# Replacements in a minibinder against a resolvase-like protein

The target was a resolvase-like protein from Pseudonocardiaceae.

Target sequence: MTTEKNGVKNIASTPIPSGAQACIQRPKPAPSGSVTPRLVFGYIRMEEPDEIEIAKLRDELARFCLGHGFHLGGVFCDRGVAEDAIARVGFAGALDALRVPESYALLVPGREHLSGLELVERALVRMVNRTGCRVLALPAGADSAVEVG

Starting binder: SEEEEKEVELFLKNLKDFIDEFKDFKKNGKPFFKNFDGNYSPKSLKRFMKEMFEDLLDFMPEKMGNVGELEKLKKLFKEFEEIE

The predicted pose of the binder on its target:
């Protein structure tokens, strides 16, 4: 979904593969003198942590940010965290980073890094949206991230 | 639906388990976070869990077929808030 009404309907986290780039919502004003790239933070969750895979995913997030003019401010990881887990220490830290006024989005390698349970994913996305940021997922074969929520 | 009921049941169990572990940590000093991999802030985690409870209380009426499950969630949230 590409609308700015994200918080009104609690839209399901289904990707919007419309061929258009995910709509850029303006949840936070750009800093004065906005020549700097928009600030993005990454999030990774693995039930079976694999440091080689985590490093690969960090690289994928960084390449995407570089290619799209985003500044990747950091990547938060929840290692050993199952998809149905409620307590997410890494995600809690990511939310703190997103509360910084310059923050634009949380970027995940894929929706599965949020949750496999609809209720948990919906809550996580709503929390990000409450900071004024959006959730973006890396595309499967397109150049544009898919907005979640 | 049966899928929705199972999701809710698993969710309530996970919340209860989290609360019991958090209580044990506060009371007895048992390791609480040994199952979480990474750096953490107890303050950030507590804020996150409060938001999780609040959002789920908004969502649960859509998923629940009976008042009992919603009352369980409300009771767990009150229990969590009193730990502070």
């Amino acid at each position: 979904m590409t609308t700015e009404k994200n918080g009104v309907k609690n839209i399901a986290s289904t990707p919007i593969p419309s061929g258009a780039q995910a709509c850029i919502q303006r949840p936070k004003p750009a800093p004065s003198g906005s020549v700097t790239p928009r600030l993005v933070f990454g999030y990774i969750r693995m039930e079976e942590p694999d440091e080689i895979e985590i490093a690969k995913l960090r690289d994928e997030l960084a390449r995407f940010c570089l290619g799209h003019g985003f500044h990747l401010g950091g990547v938060f990881c929840d290692r050993g965290v199952a998809e149905d887990a409620i307590a997410r220490v890494g995600f809690a830290g990511a939310l703190d980073a997103l509360r910084v006024p310059e923050s634009y989005a949380l970027l995940v390698p894929g929706r599965e890094h949020l949750s496999g349970l609809e209720l948990v994913e919906r809550a996580l996305v709503r929390m990000v949206n409450r900071t004024g940021c959006r959730v973006l997922a890396l595309p499967a074969g397109a150049d544009s991230a898919v907005e979640v929520g | 639906s049966e899928e929705e009921e199972k999701e809710v049941e698993l969710f309530l169990k996970n919340l209860k388990d989290f609360i019991d572990e958090f209580k044990d940590f506060k009371k007895n000093g048992k390791p609480f976070f040994k199952n979480f991999d990474g750096n953490y802030s107890p303050k950030s985690l507590k804020r996150f869990m409060k938001e999780m409870f609040e959002d789920l209380l908004d969502f649960m009426p859509e998923k629940m077929g009976n008042v009992g499950e919603l009352e369980k969630l409300k009771k767990l949230f009150k229990e969590f808030e009193e730990i502070e």

All structures and binding outcomes here were computed predictions, not measurements.

## E7Q

On a first look, E7Q seemed binding-neutral in the prediction. Binder E7, in helix 1, had packed against target L117 and L119 and hydrogen-bonded to the backbone of E118 and L119, whereas glutamine only grazed L117 and E118. Relief of the repulsion from E118 may have offset those losses. The starting design remained the baseline.

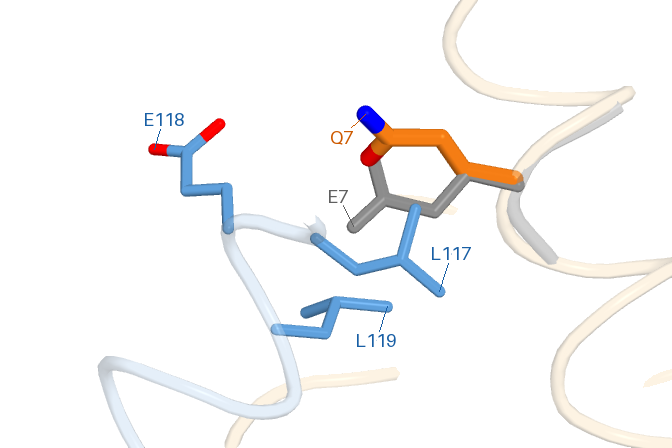
E7Q beside target L117, E118 and L119, with the old side chain gray, the new one orange and target residues blue. In every panel, a dashed line is a polar contact in that particular model; the text counts only contacts that most of the models share.

## F48S and K63N

F48S with K63N probably left the binder holding the target far less tightly, and the mutant had no reliable modelled pose. In helix 2, F48 had covered a largely hydrophobic target patch including F91, A92, L95 and M127, while K63 paired with target E118. Serine would leave that patch uncovered and asparagine cannot form the salt bridge, so either could have contributed.

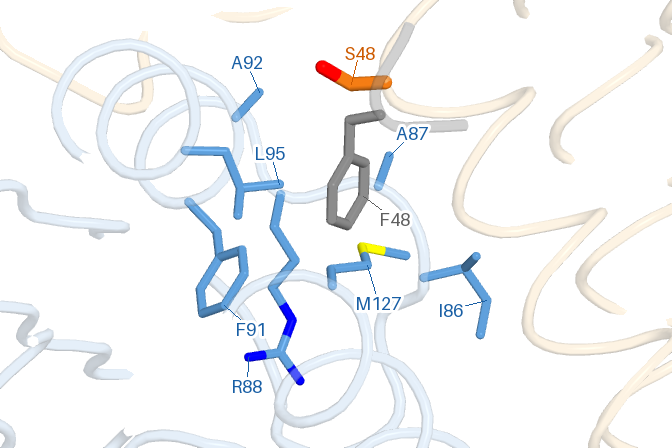
F48S laid onto the earlier design's pose, near target F91, A92, L95 and M127.

## D37S, F48M and D55I

Introduced together, D37S, F48M and D55I produced a predicted gain in binding. Flexible, nonpolar M48 kept most of the phenylalanine's contacts, though not target L124. I55 traded salt bridges with target R126 and R130 for packing against those arginines, A123 and M127, and binder E54 now paired with R130. Loop residue S37 gave up the salt bridge to target R79. No replacement could be credited alone, and all three entered the baseline.

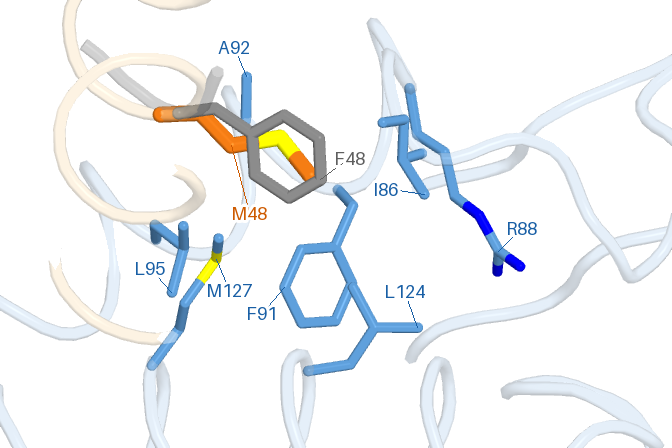
F48M among target R88, F91, A92, L95, L124 and M127.

## E4W, E51K and L56I

Grafting E4W, E51K and L56I onto the baseline greatly loosened its predicted grip. W4 made new contacts with target E118 and L119, and I56 touched A123 instead of L119. K51, however, put a positive charge beside target R99 where glutamate had formed a salt bridge, a plausible cause of the loss.

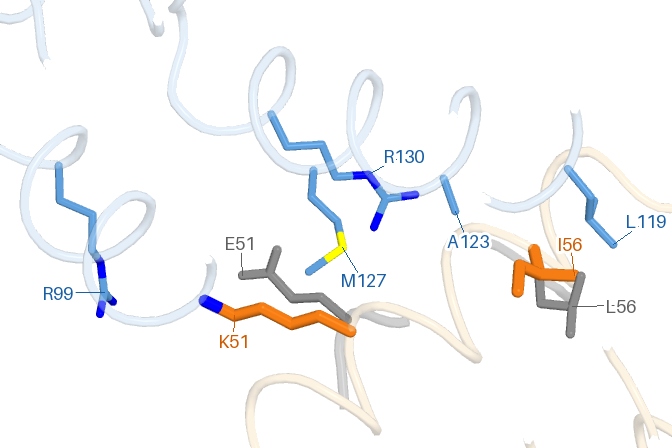
E51K and L56I with target R99, L119, A123 and R130.

## L45I

L45I seemed to hurt predicted binding. Leucine in helix 2 had rested on target A87, while isoleucine only brushed V89 and A92. Both are hydrophobic, so the position of the branch probably mattered.

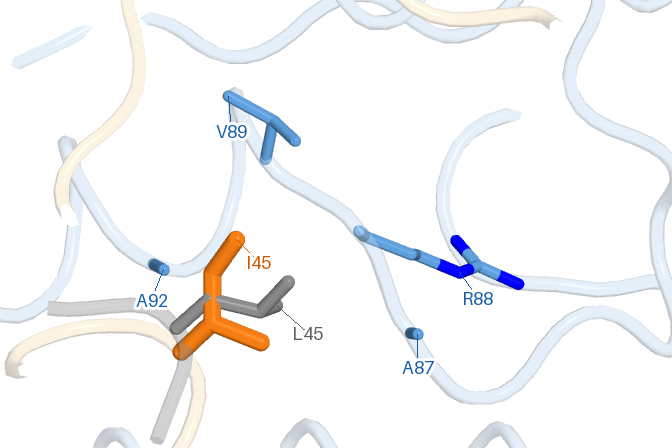
L45I near target A87, V89 and A92.

## E7K and V8I

E7K with V8I probably left the binder attached less tightly. Lysine might have complemented target E118, but it formed no salt bridge, lost the backbone hydrogen bonds and only skimmed L117. I8 also lost valine's marginal contact with target L119.

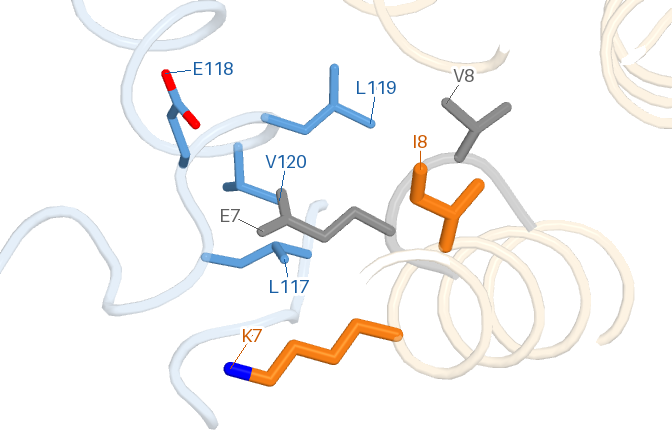
E7K and V8I beside target L117, E118 and L119.

## E7N, E51D and E54D

Introduced into the baseline, E7N, E51D and E54D produced a large loss in predicted binding. The shorter acids still formed salt bridges, D51 with target R99 and R130, and D54 with R130. N7 made no lasting contact, and binder packing on target I86, A87 and R88 thinned. Preserving the charge pairs was apparently not enough.

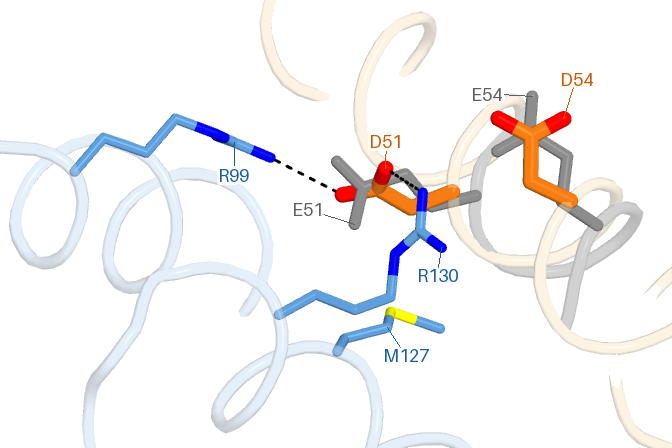
E51D and E54D with target R99, M127 and R130.

## R47M, M49W and L56F

Grafting on R47M, M49W and L56F sharply weakened the modelled grip, and no trustworthy pose emerged. Binder R47 had paired with target D96, M49 had lain on I86 and A87, and L56 on L119. The charge was gone and the bulky rings may have crowded the interface, but these effects could not be separated.

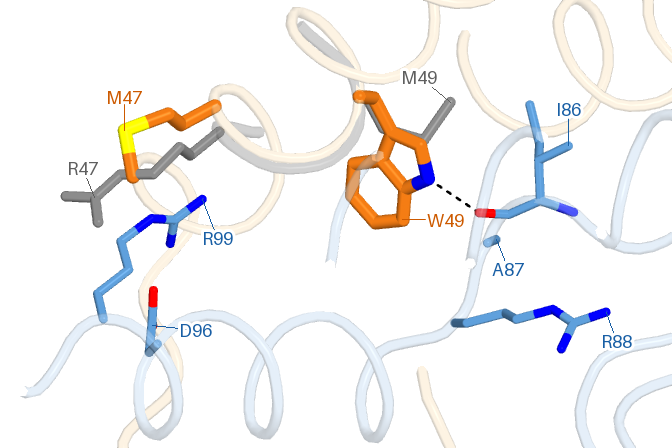
M49W and R47M near target I86, A87, D96 and R99.

## L45Q

L45Q appeared to hurt binding in the prediction. Glutamine hydrogen-bonded to the backbone of target R88 and packed on V89, but left A87, as did binder M49. Taken with L45I, this suggested that leucine's fit against A87 was worth more than a new polar contact.

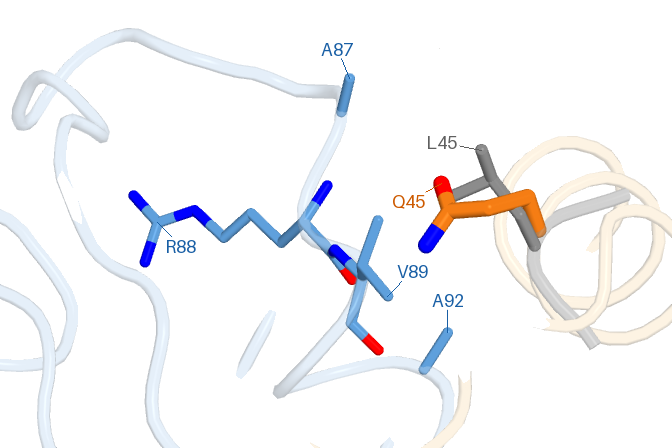
L45Q near target A87, R88 and V89.

## E4L

E4L probably left the binder holding the target more tightly, according to the prediction. Neither side chain, near the start of helix 1, made a persistent target contact, although binder E7 now packed on target E118 and E51 on M127. The contacts offered no direct explanation. L4 joined the baseline.

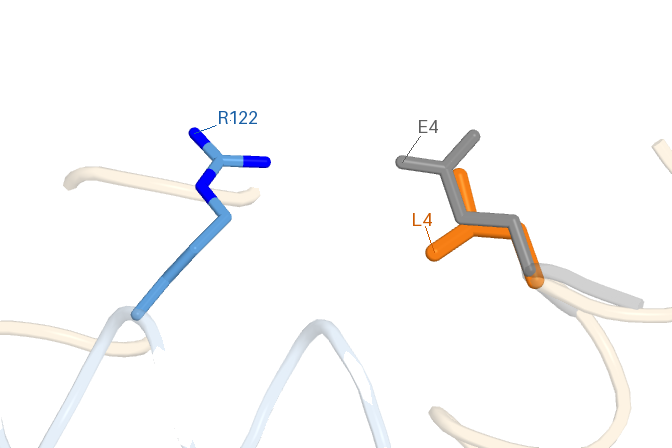
E4L with target R122.

## L10Y, F11W and M49D

Introducing L10Y, F11W and M49D produced a large predicted loss, with no dependable pose. Binder L10 had touched target D84, and F11 had nestled among I86, L119, V120 and A123. Larger rings may not have fitted there, and D49 would have brought a charge to the nonpolar side chains of I86 and A87.

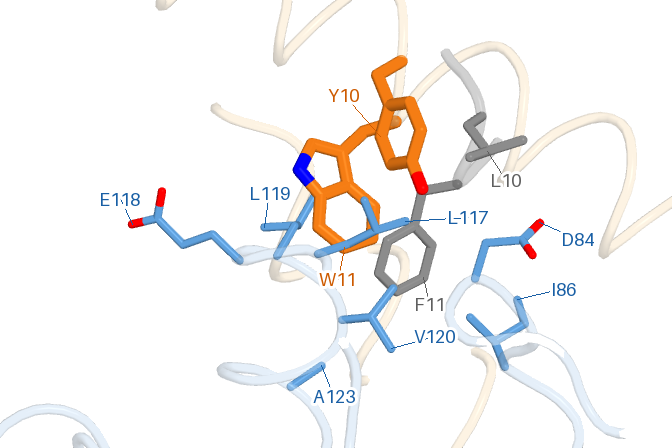
F11W and L10Y laid onto the earlier design's pose, near target D84, I86, L119, V120 and A123.

## I55L, D58S and F59L

Grafting I55L, D58S and F59L onto helix 2 greatly loosened the predicted grip. L55 lost target A123, and S58 lost the salt bridge to R126. L59 only grazed R126, where phenylalanine had also covered L119, R122 and A123. Thinning several neighboring contacts at once probably undermined the hold on this target helix.

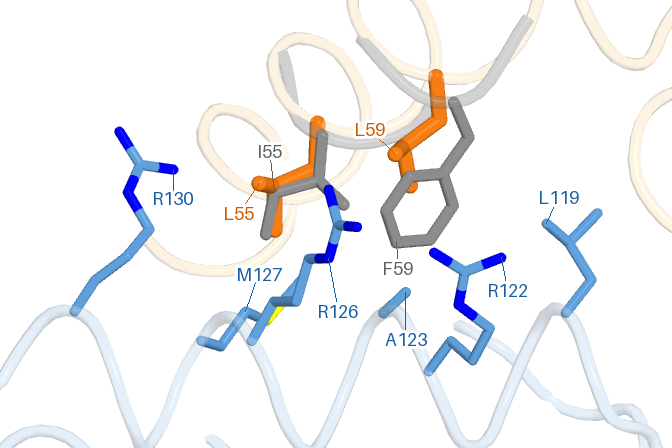
I55L and F59L against target L119, R122, A123 and R126.

## F36A and I55V

F36A with I55V seemed to help predicted binding. The smaller V55 retained target A123, R126, M127 and R130, while A36 in the binder's loop largely withdrew from V89. Binder L4 and V8 now packed on target L119 as L56 left it. Trimming may have let the binder settle differently, though neither replacement was isolated. Both were carried into the baseline.

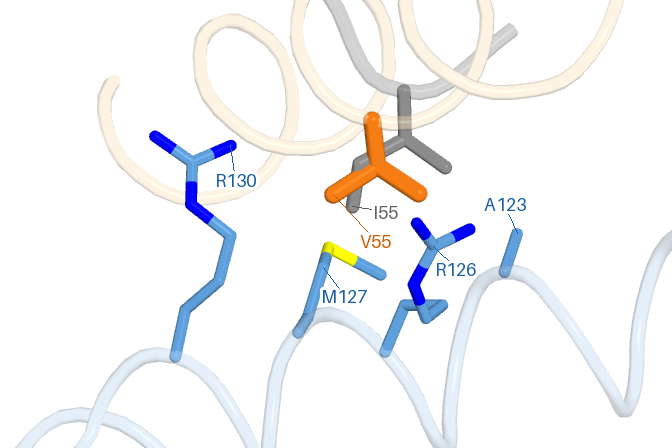
I55V against target A123, R126, M127 and R130.

## F59L

F59L probably left the binder holding on about as tightly in the model. This time leucine kept phenylalanine's contacts with target R122, A123 and R126, although L119 exchanged binder L4, E7 and V8 for L56. The ring seemed dispensable on this background, so the earlier triple mutant's loss could not simply be blamed on F59L. The baseline kept F59.

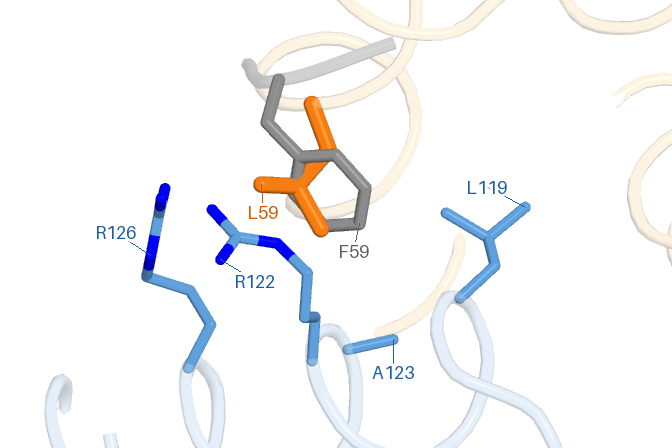
F59L against target R122, A123 and R126.

## E7A, R47M and M49F

Introduced into the baseline, E7A, R47M and M49F produced a large drop in predicted binding. A7 lost the backbone hydrogen bonds and M47 the salt bridge to target D96, while F49 still lay on I86 and A87. The pose shifted, and binder L4, V8 and F11 all left target L119. Losing polar anchors on both helices may have allowed that movement.

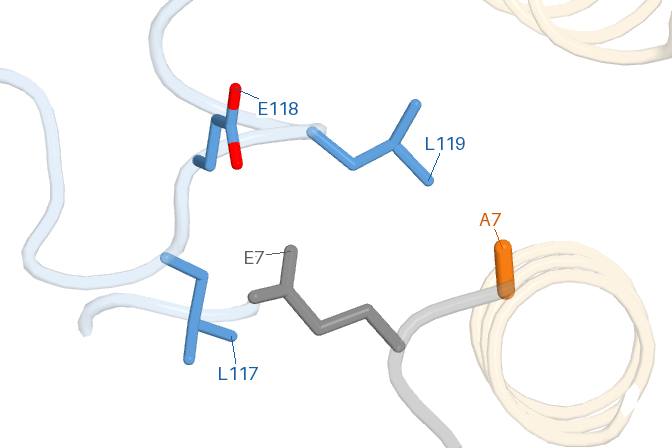
E7A beside target L117, E118 and L119.

## S44I and R47K

Grafting on S44I and R47K loosened the predicted grip. Both original helix 2 residues had engaged target D96, serine by a hydrogen bond and arginine by a salt bridge. I44 packed on A92 instead, and K47 remained near the like-charged R99 without pairing with D96. Leaving that acid without these partners was a likely cost.

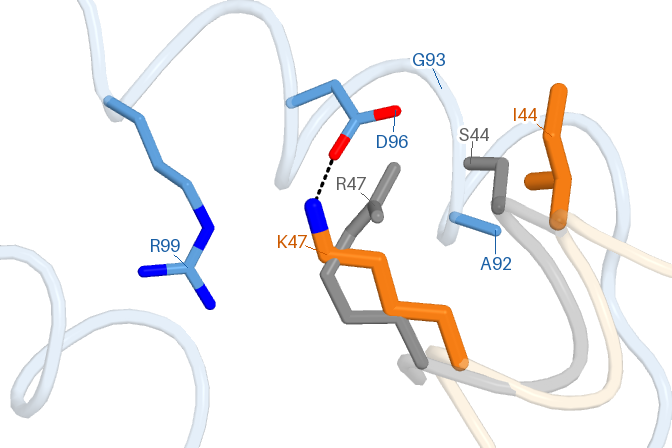
R47K and S44I near target A92, D96 and R99.

## D24E, E51S and V55I

D24E, E51S and V55I together seemed to hurt predicted binding. Binder position 24 stayed off the interface. S51 hydrogen-bonded to target R130 but gave up the R99 salt bridge, I55 missed A123, and binder D58 lost R126. The new hydrogen bonds apparently did not make up for these losses.

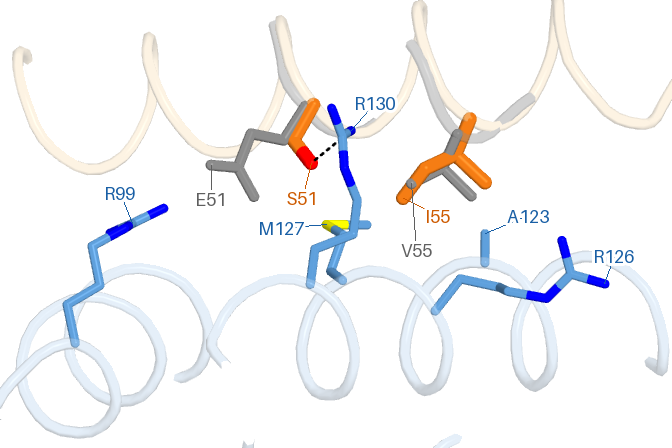
V55I and E51S with target R99, A123, R126, M127 and R130.

## L4F, Y40M and D58W

L4F, Y40M and D58W probably left the binder far less tightly bound in the model. F4 added target E118 to its L119 contact, and loop residue M40 added A92 to V89. However, W58 only packed on R126 without pairing with its charge, and helix 1 lost contacts with target D84, I86 and A123, which may have outweighed the additions.

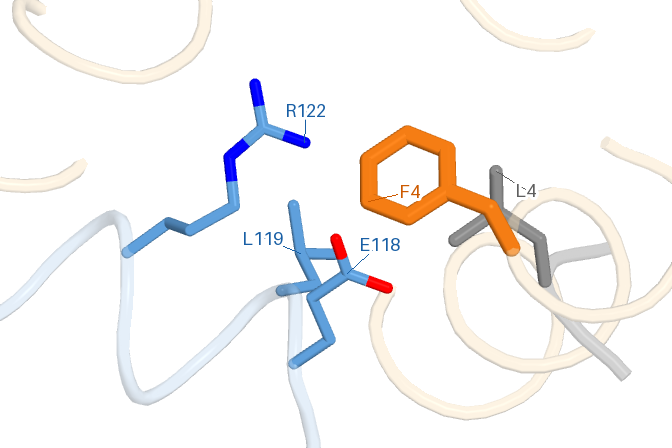
L4F near target E118, L119 and R122.

## What the predictions favored

The best design carried E4L, F36A, D37S, F48M and D55V. It had a confidently modelled interface and was predicted to bind far better than the start.

Final binder: SEELEKEVELFLKNLKDFIDEFKDFKKNGKPFFKNASGNYSPKSLKRMMKEMFEVLLDFMPEKMGNVGELEKLKKLFKEFEEIE

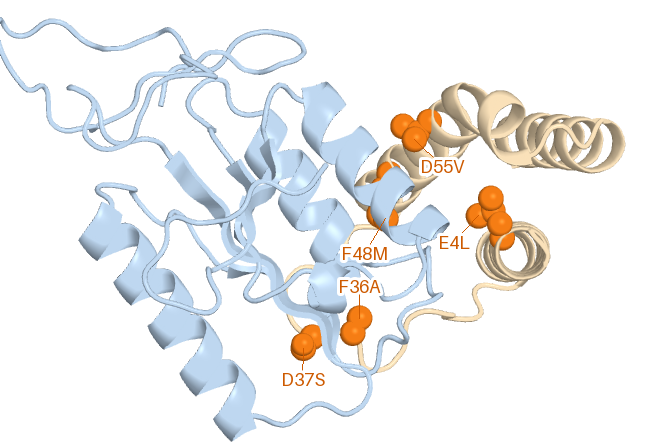
The final complex, with the target pale blue, the binder pale orange and side chains that differ from the start as orange spheres.

The predictions favored a nonpolar core of moderately sized binder side chains. F11, L45, M49 and M52 covered the target's I86 and A87, M48 lay on the patch around F91 and L95, and compact V55 sat against A123 and M127. Position 59 accepted phenylalanine or leucine, and leucine was preferred to glutamate at position 4.

Around that core, the favored designs kept binder S44 and R47 on target D96, and the acids E51, E54 and D58 on R99, R130 and R126 respectively. E7 bound the target backbone at E118 and L119, though glutamine was tolerated.

The clearest replacements to avoid were isoleucine and glutamine at position 45. With less certainty, since they came in combinations, the predictions also disfavored serine at 48, bulkier rings at 11, aromatic or charged residues at 49, lysine at 51, and loss of the charge pairs at 47 and 58.